The binder covered a stretch of β-strands and adjoining loops on the ligand-binding domain of ephrin type-B receptor 3 from Xenopus laevis, a surface of mixed nonpolar, polar and charged side chains.

Target sequence: EETLMDTKWTTSELAWVAYPDSGWEEVSGYDEASNPIRTYQVCNVRDSNQNNWLRTQFIPRQDVQRVYVELKFTVRDCNSLPNLRGSCKETFNFFYYESDSDSASADSPFWMENPYIKVDTIAPDESFSRRDSGRVNTKIRSFGPISRAGFYLAFQDLGACVSLISVRVFFKKCPRTTA

The binder was a nanobody (VHH) of 124 residues that made contact mainly through its CDR3 loop.

Starting sequence: DVQLVESGGGLVQPGGSLRLSCAASGRTSSIKVMGWFRQAPGKEREFIGAISWSGGSTYYAVSEKGRFTISRDNSKNTLYLQMNSLRPEDTAVYYCAALRGNYFSPYEEFYDYWGQGTLVTVSS

This is the structural model for those sequences.
């Protein structure tokens, strides 16, 4: 494995792009050694019509064709939340977008599936008890083949209470053939 | 489970100081972060700040201007809020809360355990 990007490497603000501004928010977290890590959080579970997007910085492809992404996150169980009035969700969506340059902005590309390509719906592991409702989940997903100069990752919240604790992007080395 | 009990609230004059305490009991080993919120009459509950339970790192609300200091005493399983230069607009019920995840959050929805609150009144 070789890592292309890891949010745990950053000592400064991630400065990812969120749309709308009322959605995802950057908040500090900490590892076991009390080193700061930057997280993104959203919890608009009392409001309707949520469509909150988050896009990373441009990530150069570095000649890889298949990308692996490790997500560490929590999602609150809707039954554990008091006084809900809106439609509460327990998942969020994961997308990517390839580009030949670092050209994305707040207005381009449009914040939607196509041009963003959906990788998967991300859900927490099922829990047998309420003791596990705050558990940090780890999920790995991959996408490819990719061929442009680089890509963005994006995350879409439709009304869940999510803490995206870390994102690690990596690839797997294959042994070279001797031919 | 975890029980949180706040104390130290009361009447204080403008410009005064007050220290609130929050005693944690029960399965406290599950707690990773503790925080303080407040709710003024007729307003939404407002995040003040949080502290990591093992490492002592703090995270304060963007609006916090340095008048309040969060600390802990792990030998007593107690969280503190030191409030200085108090103003009438600081009048509120103050709540402590605990979170099992190793991250700070300004959102009350992420906190698993709550105390019943202690009233602070700032009035001449």

Residues are numbered sequentially along each chain, without an antibody numbering scheme. All structures were computer models, and effects on binding were predicted from them rather than measured. Each replacement was made in the best design so far, called the template.

## Design 1: S57F

Binder Ser57, in CDR2, had no lasting contact with the target. Given S57F, the binder was predicted to bind about as before. The ring lay against target Tyr30 and Ser34, but the backbone hydrogen bond between binder Phe104 and target Ser28 disappeared, perhaps cancelling the gain.

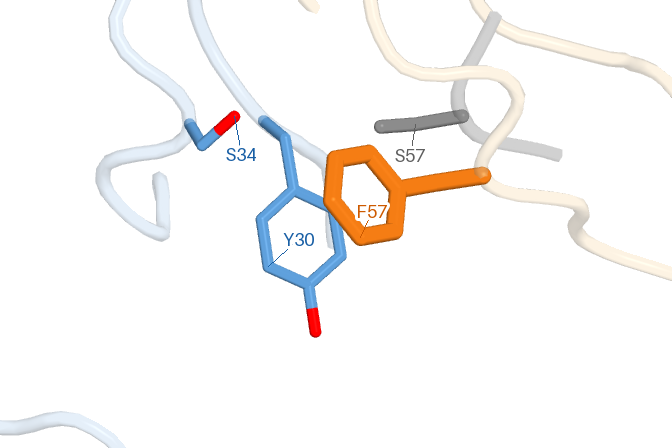
S57F beside target Tyr30 and Ser34, with the old side chain gray, the new one orange and target residues blue. These views use one predicted model apiece and draw its polar contacts as dashes; the discussion ignores those that don't recur across predictions.

## Design 2: Y103W

In CDR3, Tyr103 hydrogen-bonded to target Thr74 and rested against Thr74, Ser163 and Ile165. Following Y103W, predicted binding was essentially unchanged. Tryptophan retained only the packing with Thr74 and Ile165, suggesting that the hydrogen bond was dispensable.

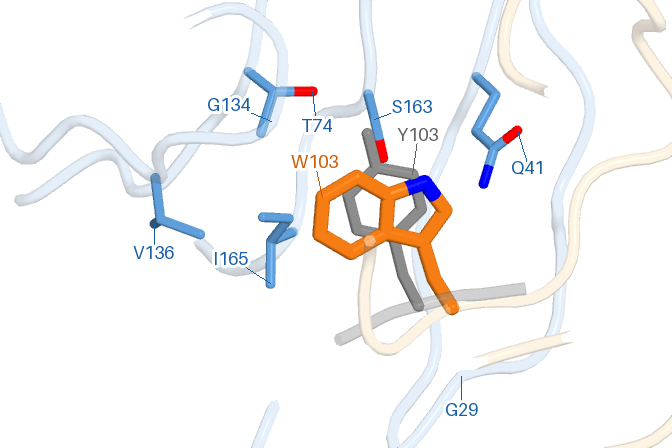
Y103W among target Thr74, Ser163 and Ile165.

## Design 3: Y107F

Tyr107 of CDR3 lay against target Gln41 and Cys43. The binder carrying Y107F roughly matched the template in modelled binding. Phenylalanine kept both contacts and added target Val42, so the hydroxyl appeared to contribute little.

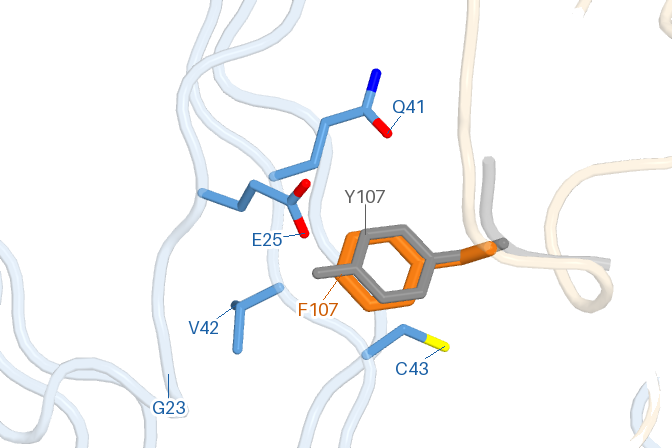
Y107F near target Gln41, Val42 and Cys43.

## Design 4: D112Q

Asp112, late in CDR3, formed a salt bridge with target Arg76. When assessed, the D112Q variant was predicted to bind less strongly than the template. Glutamine hydrogen-bonded to target Ser133 instead, and binder Tyr103 lost some packing. A neutral hydrogen bond was probably a poor substitute for the charge pair.

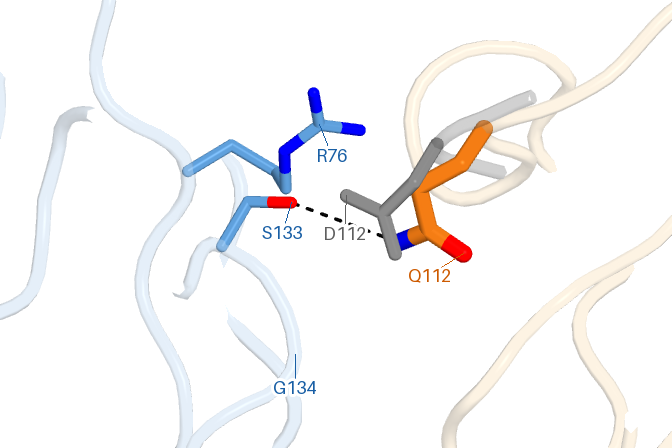
D112Q with target Arg76 and Ser133.

## Design 5: Y107H

The template still had Tyr107 against target Gln41 and Cys43. With Y107H, the binder was expected to bind about as readily as before. Histidine exchanged that packing for a hydrogen bond to target Glu25, apparently an even trade.

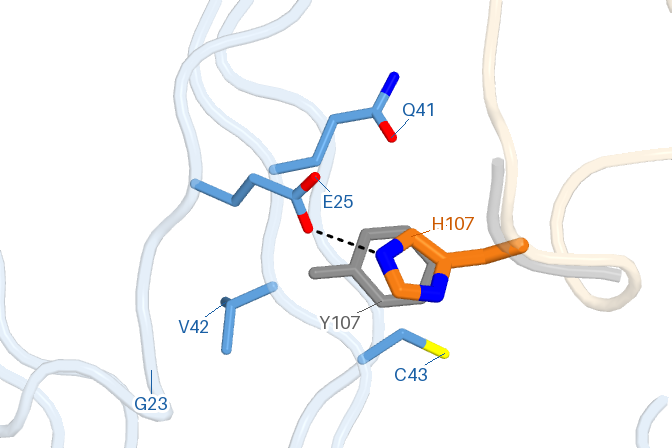
Y107H near target Glu25, Gln41 and Cys43.

## Design 6: S57D

Binder Ser57 remained without a steady partner. Following S57D, the complex showed slightly improved binding in the prediction, and this design became the template. Aspartate hydrogen-bonded to target Tyr30. A carboxylate is a good acceptor for a phenolic hydroxyl, which may explain the small gain.

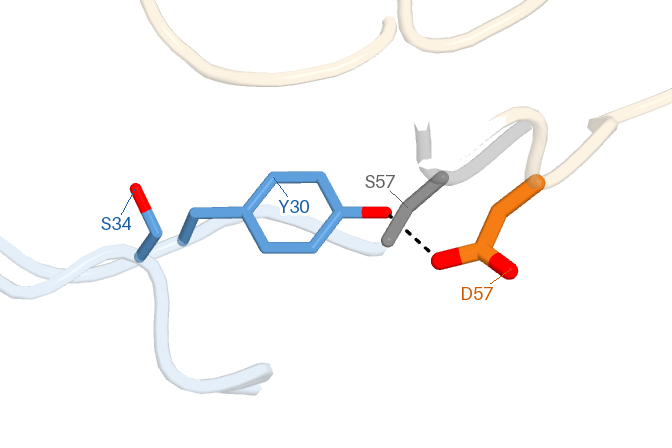
S57D beside target Tyr30 and Ser34.

## Design 7: F104S

Phe104 of CDR3 rested on target Ser28 and Tyr30, while its backbone hydrogen-bonded to Ser28 and Gln41. The binder carrying F104S fell far short of the template in predicted binding. No reliable bound arrangement emerged, so new contacts could not be assigned. Removing the ring plausibly deprived the loop of an anchor.

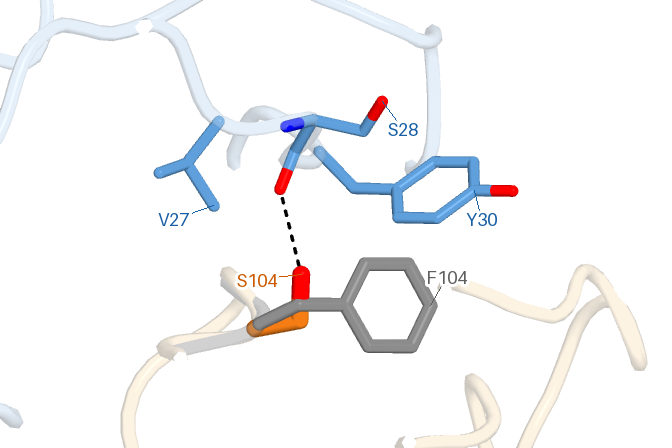
F104S with target Val27, Ser28 and Tyr30.

## Design 8: Y103F

In this template, binder Tyr103 only grazed target Thr74, Ser163 and their neighbours. The Y103F variant was computed to bind slightly more strongly, and the replacement was carried forward with S57D. Phenylalanine settled against target Thr74, Ser163 and Ile165, probably fitting this partly nonpolar patch more easily without a hydroxyl to accommodate.

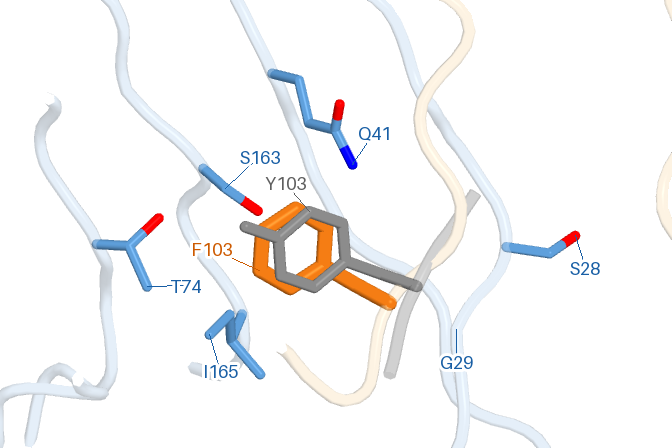
Y103F among target Thr74, Ser163 and Ile165.

## Design 9: P106L

Pro106 of CDR3 sat against target Val27. Given P106L, the binder was predicted to bind less readily. Leucine leaned on target Glu25 instead, which lost its hydrogen bond to binder Tyr107. A salt bridge between binder Arg100 and target Asp132 also disappeared. A hydrocarbon side chain likely made a poor neighbour for the Glu25 carboxylate.

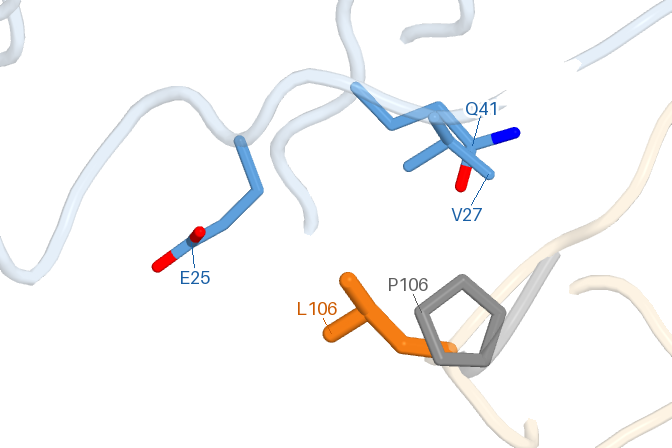
P106L near target Glu25 and Val27.

## Design 10: S105Q

The adjacent binder residue, Ser105, hydrogen-bonded to target Gln41. Following S105Q, predicted binding was severely impaired. The binder could not be placed with confidence, and one possible reason is that glutamine was too long for the space serine had occupied.

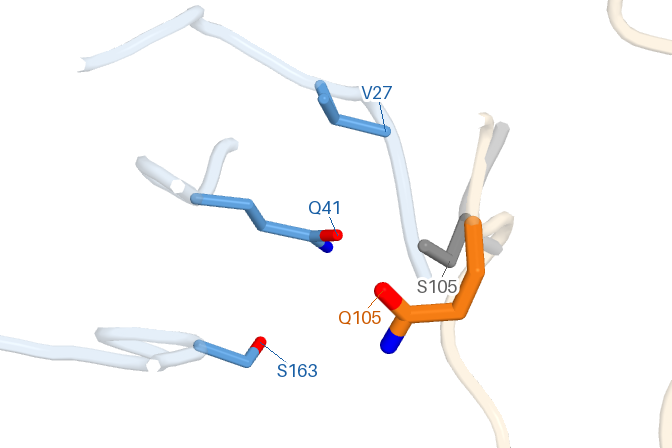
S105Q with target Val27, Gln41 and Ser163.

## Design 11: P106K

Binder Pro106, still resting on target Val27, was next replaced by lysine. The binder carrying P106K far outperformed the template in modelled binding and took its place. Lysine formed a salt bridge with target Glu25, and binder Phe110 gained packing against target Gln41 and Cys43. Since leucine had reached the same glutamate and done harm, the benefit probably came from complementary charge rather than from removing proline.

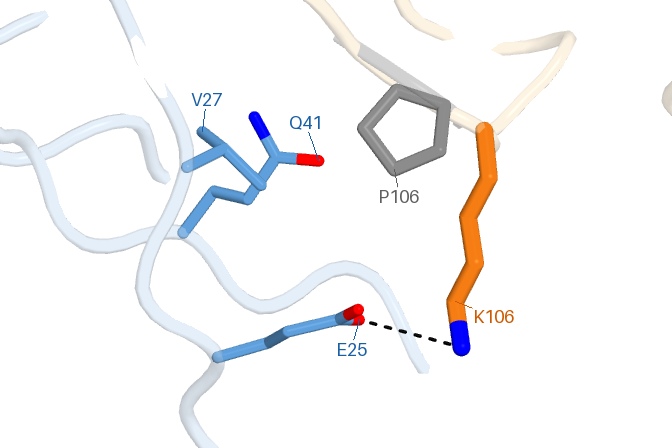
P106K near target Glu25, Val27 and Gln41.

## Design 12: R27W

Binder Arg27, in CDR1, made no persistent target contact. On assessment, the R27W variant was predicted to bind less strongly than the template. Tryptophan found no steady partner either. Although contacts shifted elsewhere, they did not clearly explain the decline.

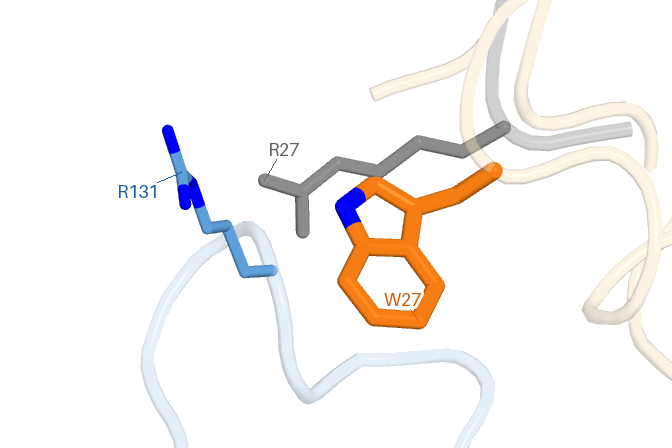
R27W with target Arg131.

## Design 13: N102F

Asn102 of CDR3 lay against target Tyr30, and their backbones were hydrogen-bonded. With N102F, the binder was expected to bind far less readily. Phenylalanine preserved both interactions and also touched target Glu32, but binder Asp57 lost its bond to Tyr30, and binder Glu108 its salt bridge to target Arg46. The bulky ring may have shifted the binder at the expense of these polar pairs.

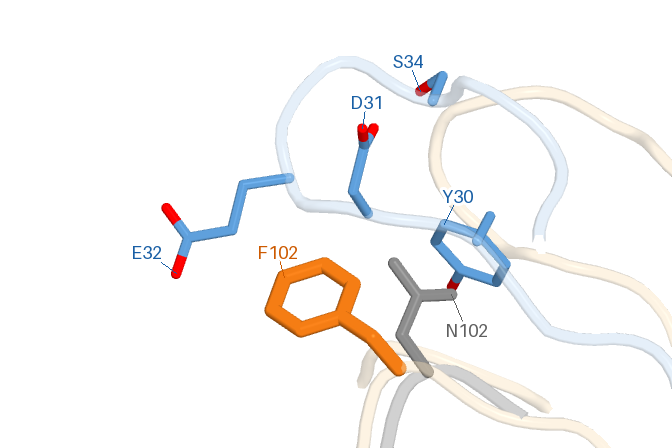
N102F beside target Tyr30, Asp31 and Glu32.

## Design 14: F103Y

Binder Phe103 now packed against target Ser163. Following F103Y, which restored the original residue, computed binding was impaired. Tyrosine hydrogen-bonded to target Thr74 and touched Ser163 and Ile165, yet binder Tyr107 and Phe110 both lost their packing on target Gln41. The hydroxyl seemed to cost more than it returned, in agreement with design 8.

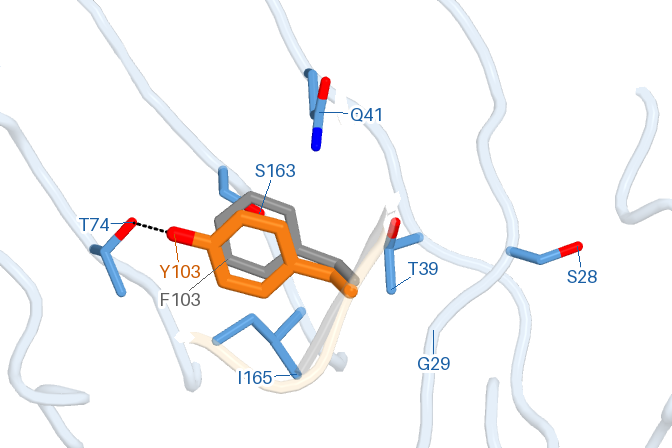
F103Y among target Gln41, Thr74, Ser163 and Ile165.

## Design 15: F104L

The ring of binder Phe104 still covered target Ser28 and Tyr30. The binder carrying F104L probably underperformed the template in predicted binding. Leucine kept the backbone hydrogen bonds to target Ser28 and Gln41 but lost the packing. Together with the serine result, this suggested that the ring itself mattered.

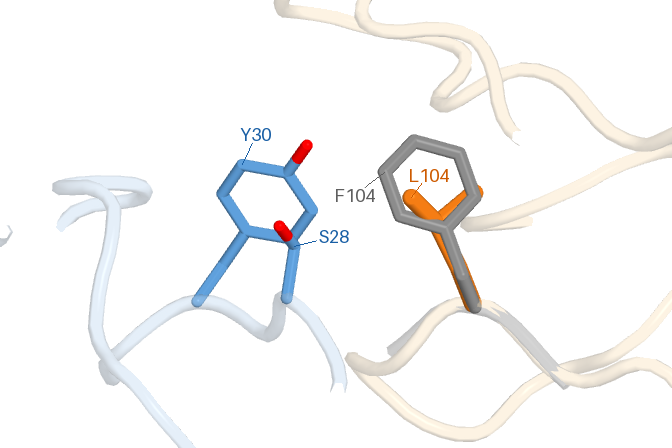
F104L beside target Ser28 and Tyr30.

## Design 16: E109D

Glu109 of CDR3 formed a salt bridge with target Arg46, bonded through its backbone to Arg76, and lay along Cys43, Val45 and Leu81. The E109D variant was computed to bind less strongly than the template. Aspartate kept both polar interactions and the Leu81 contact but lost Cys43 and Val45, while binder Glu108 parted from Arg46. Side-chain length therefore appeared to matter even with charge preserved.

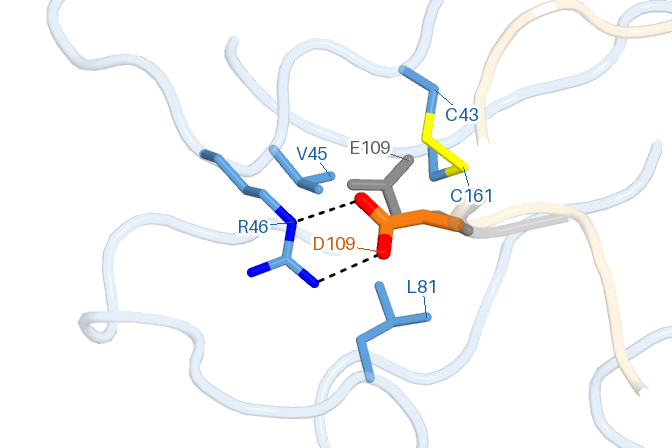
E109D among target Cys43, Val45, Arg46 and Leu81.

## The resulting interface

The best design carried S57D/Y103F/P106K. It was predicted to bind far better than the starting nanobody, and its interface was modelled with confidence.

Final sequence: DVQLVESGGGLVQPGGSLRLSCAASGRTSSIKVMGWFRQAPGKEREFIGAISWSGGDTYYAVSEKGRFTISRDNSKNTLYLQMNSLRPEDTAVYYCAALRGNFFSKYEEFYDYWGQGTLVTVSS

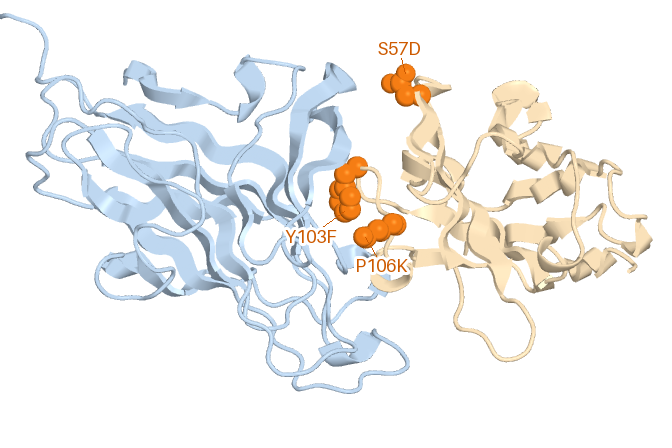
The final complex, with the target pale blue, the binder pale orange and the S57D/Y103F/P106K side chains as orange spheres.

## What the target favored

The predictions favored an interface carried by CDR3, with the backbones of binder residues 102 and 104 paired to target Tyr30 and Ser28. Phenylalanine was preferred at 104, over that same strand, and at 103, beside target Ser163. Binder Phe110 packed broadly but was never varied, whereas position 107 tolerated tyrosine, phenylalanine or histidine.

Around this core, the models rewarded complementary polar groups: above all lysine at 106 for target Glu25, along with a full-length glutamate at 109 for target Arg46, aspartate at 112 for target Arg76 and, more modestly, aspartate at 57 for target Tyr30. They argued against bulkier residues in place of binder Asn102 and Ser105, loss of the ring at 104, leucine at 106, a shorter acid at 109, a neutral amide at 112 and, for unclear reasons, tryptophan at 27.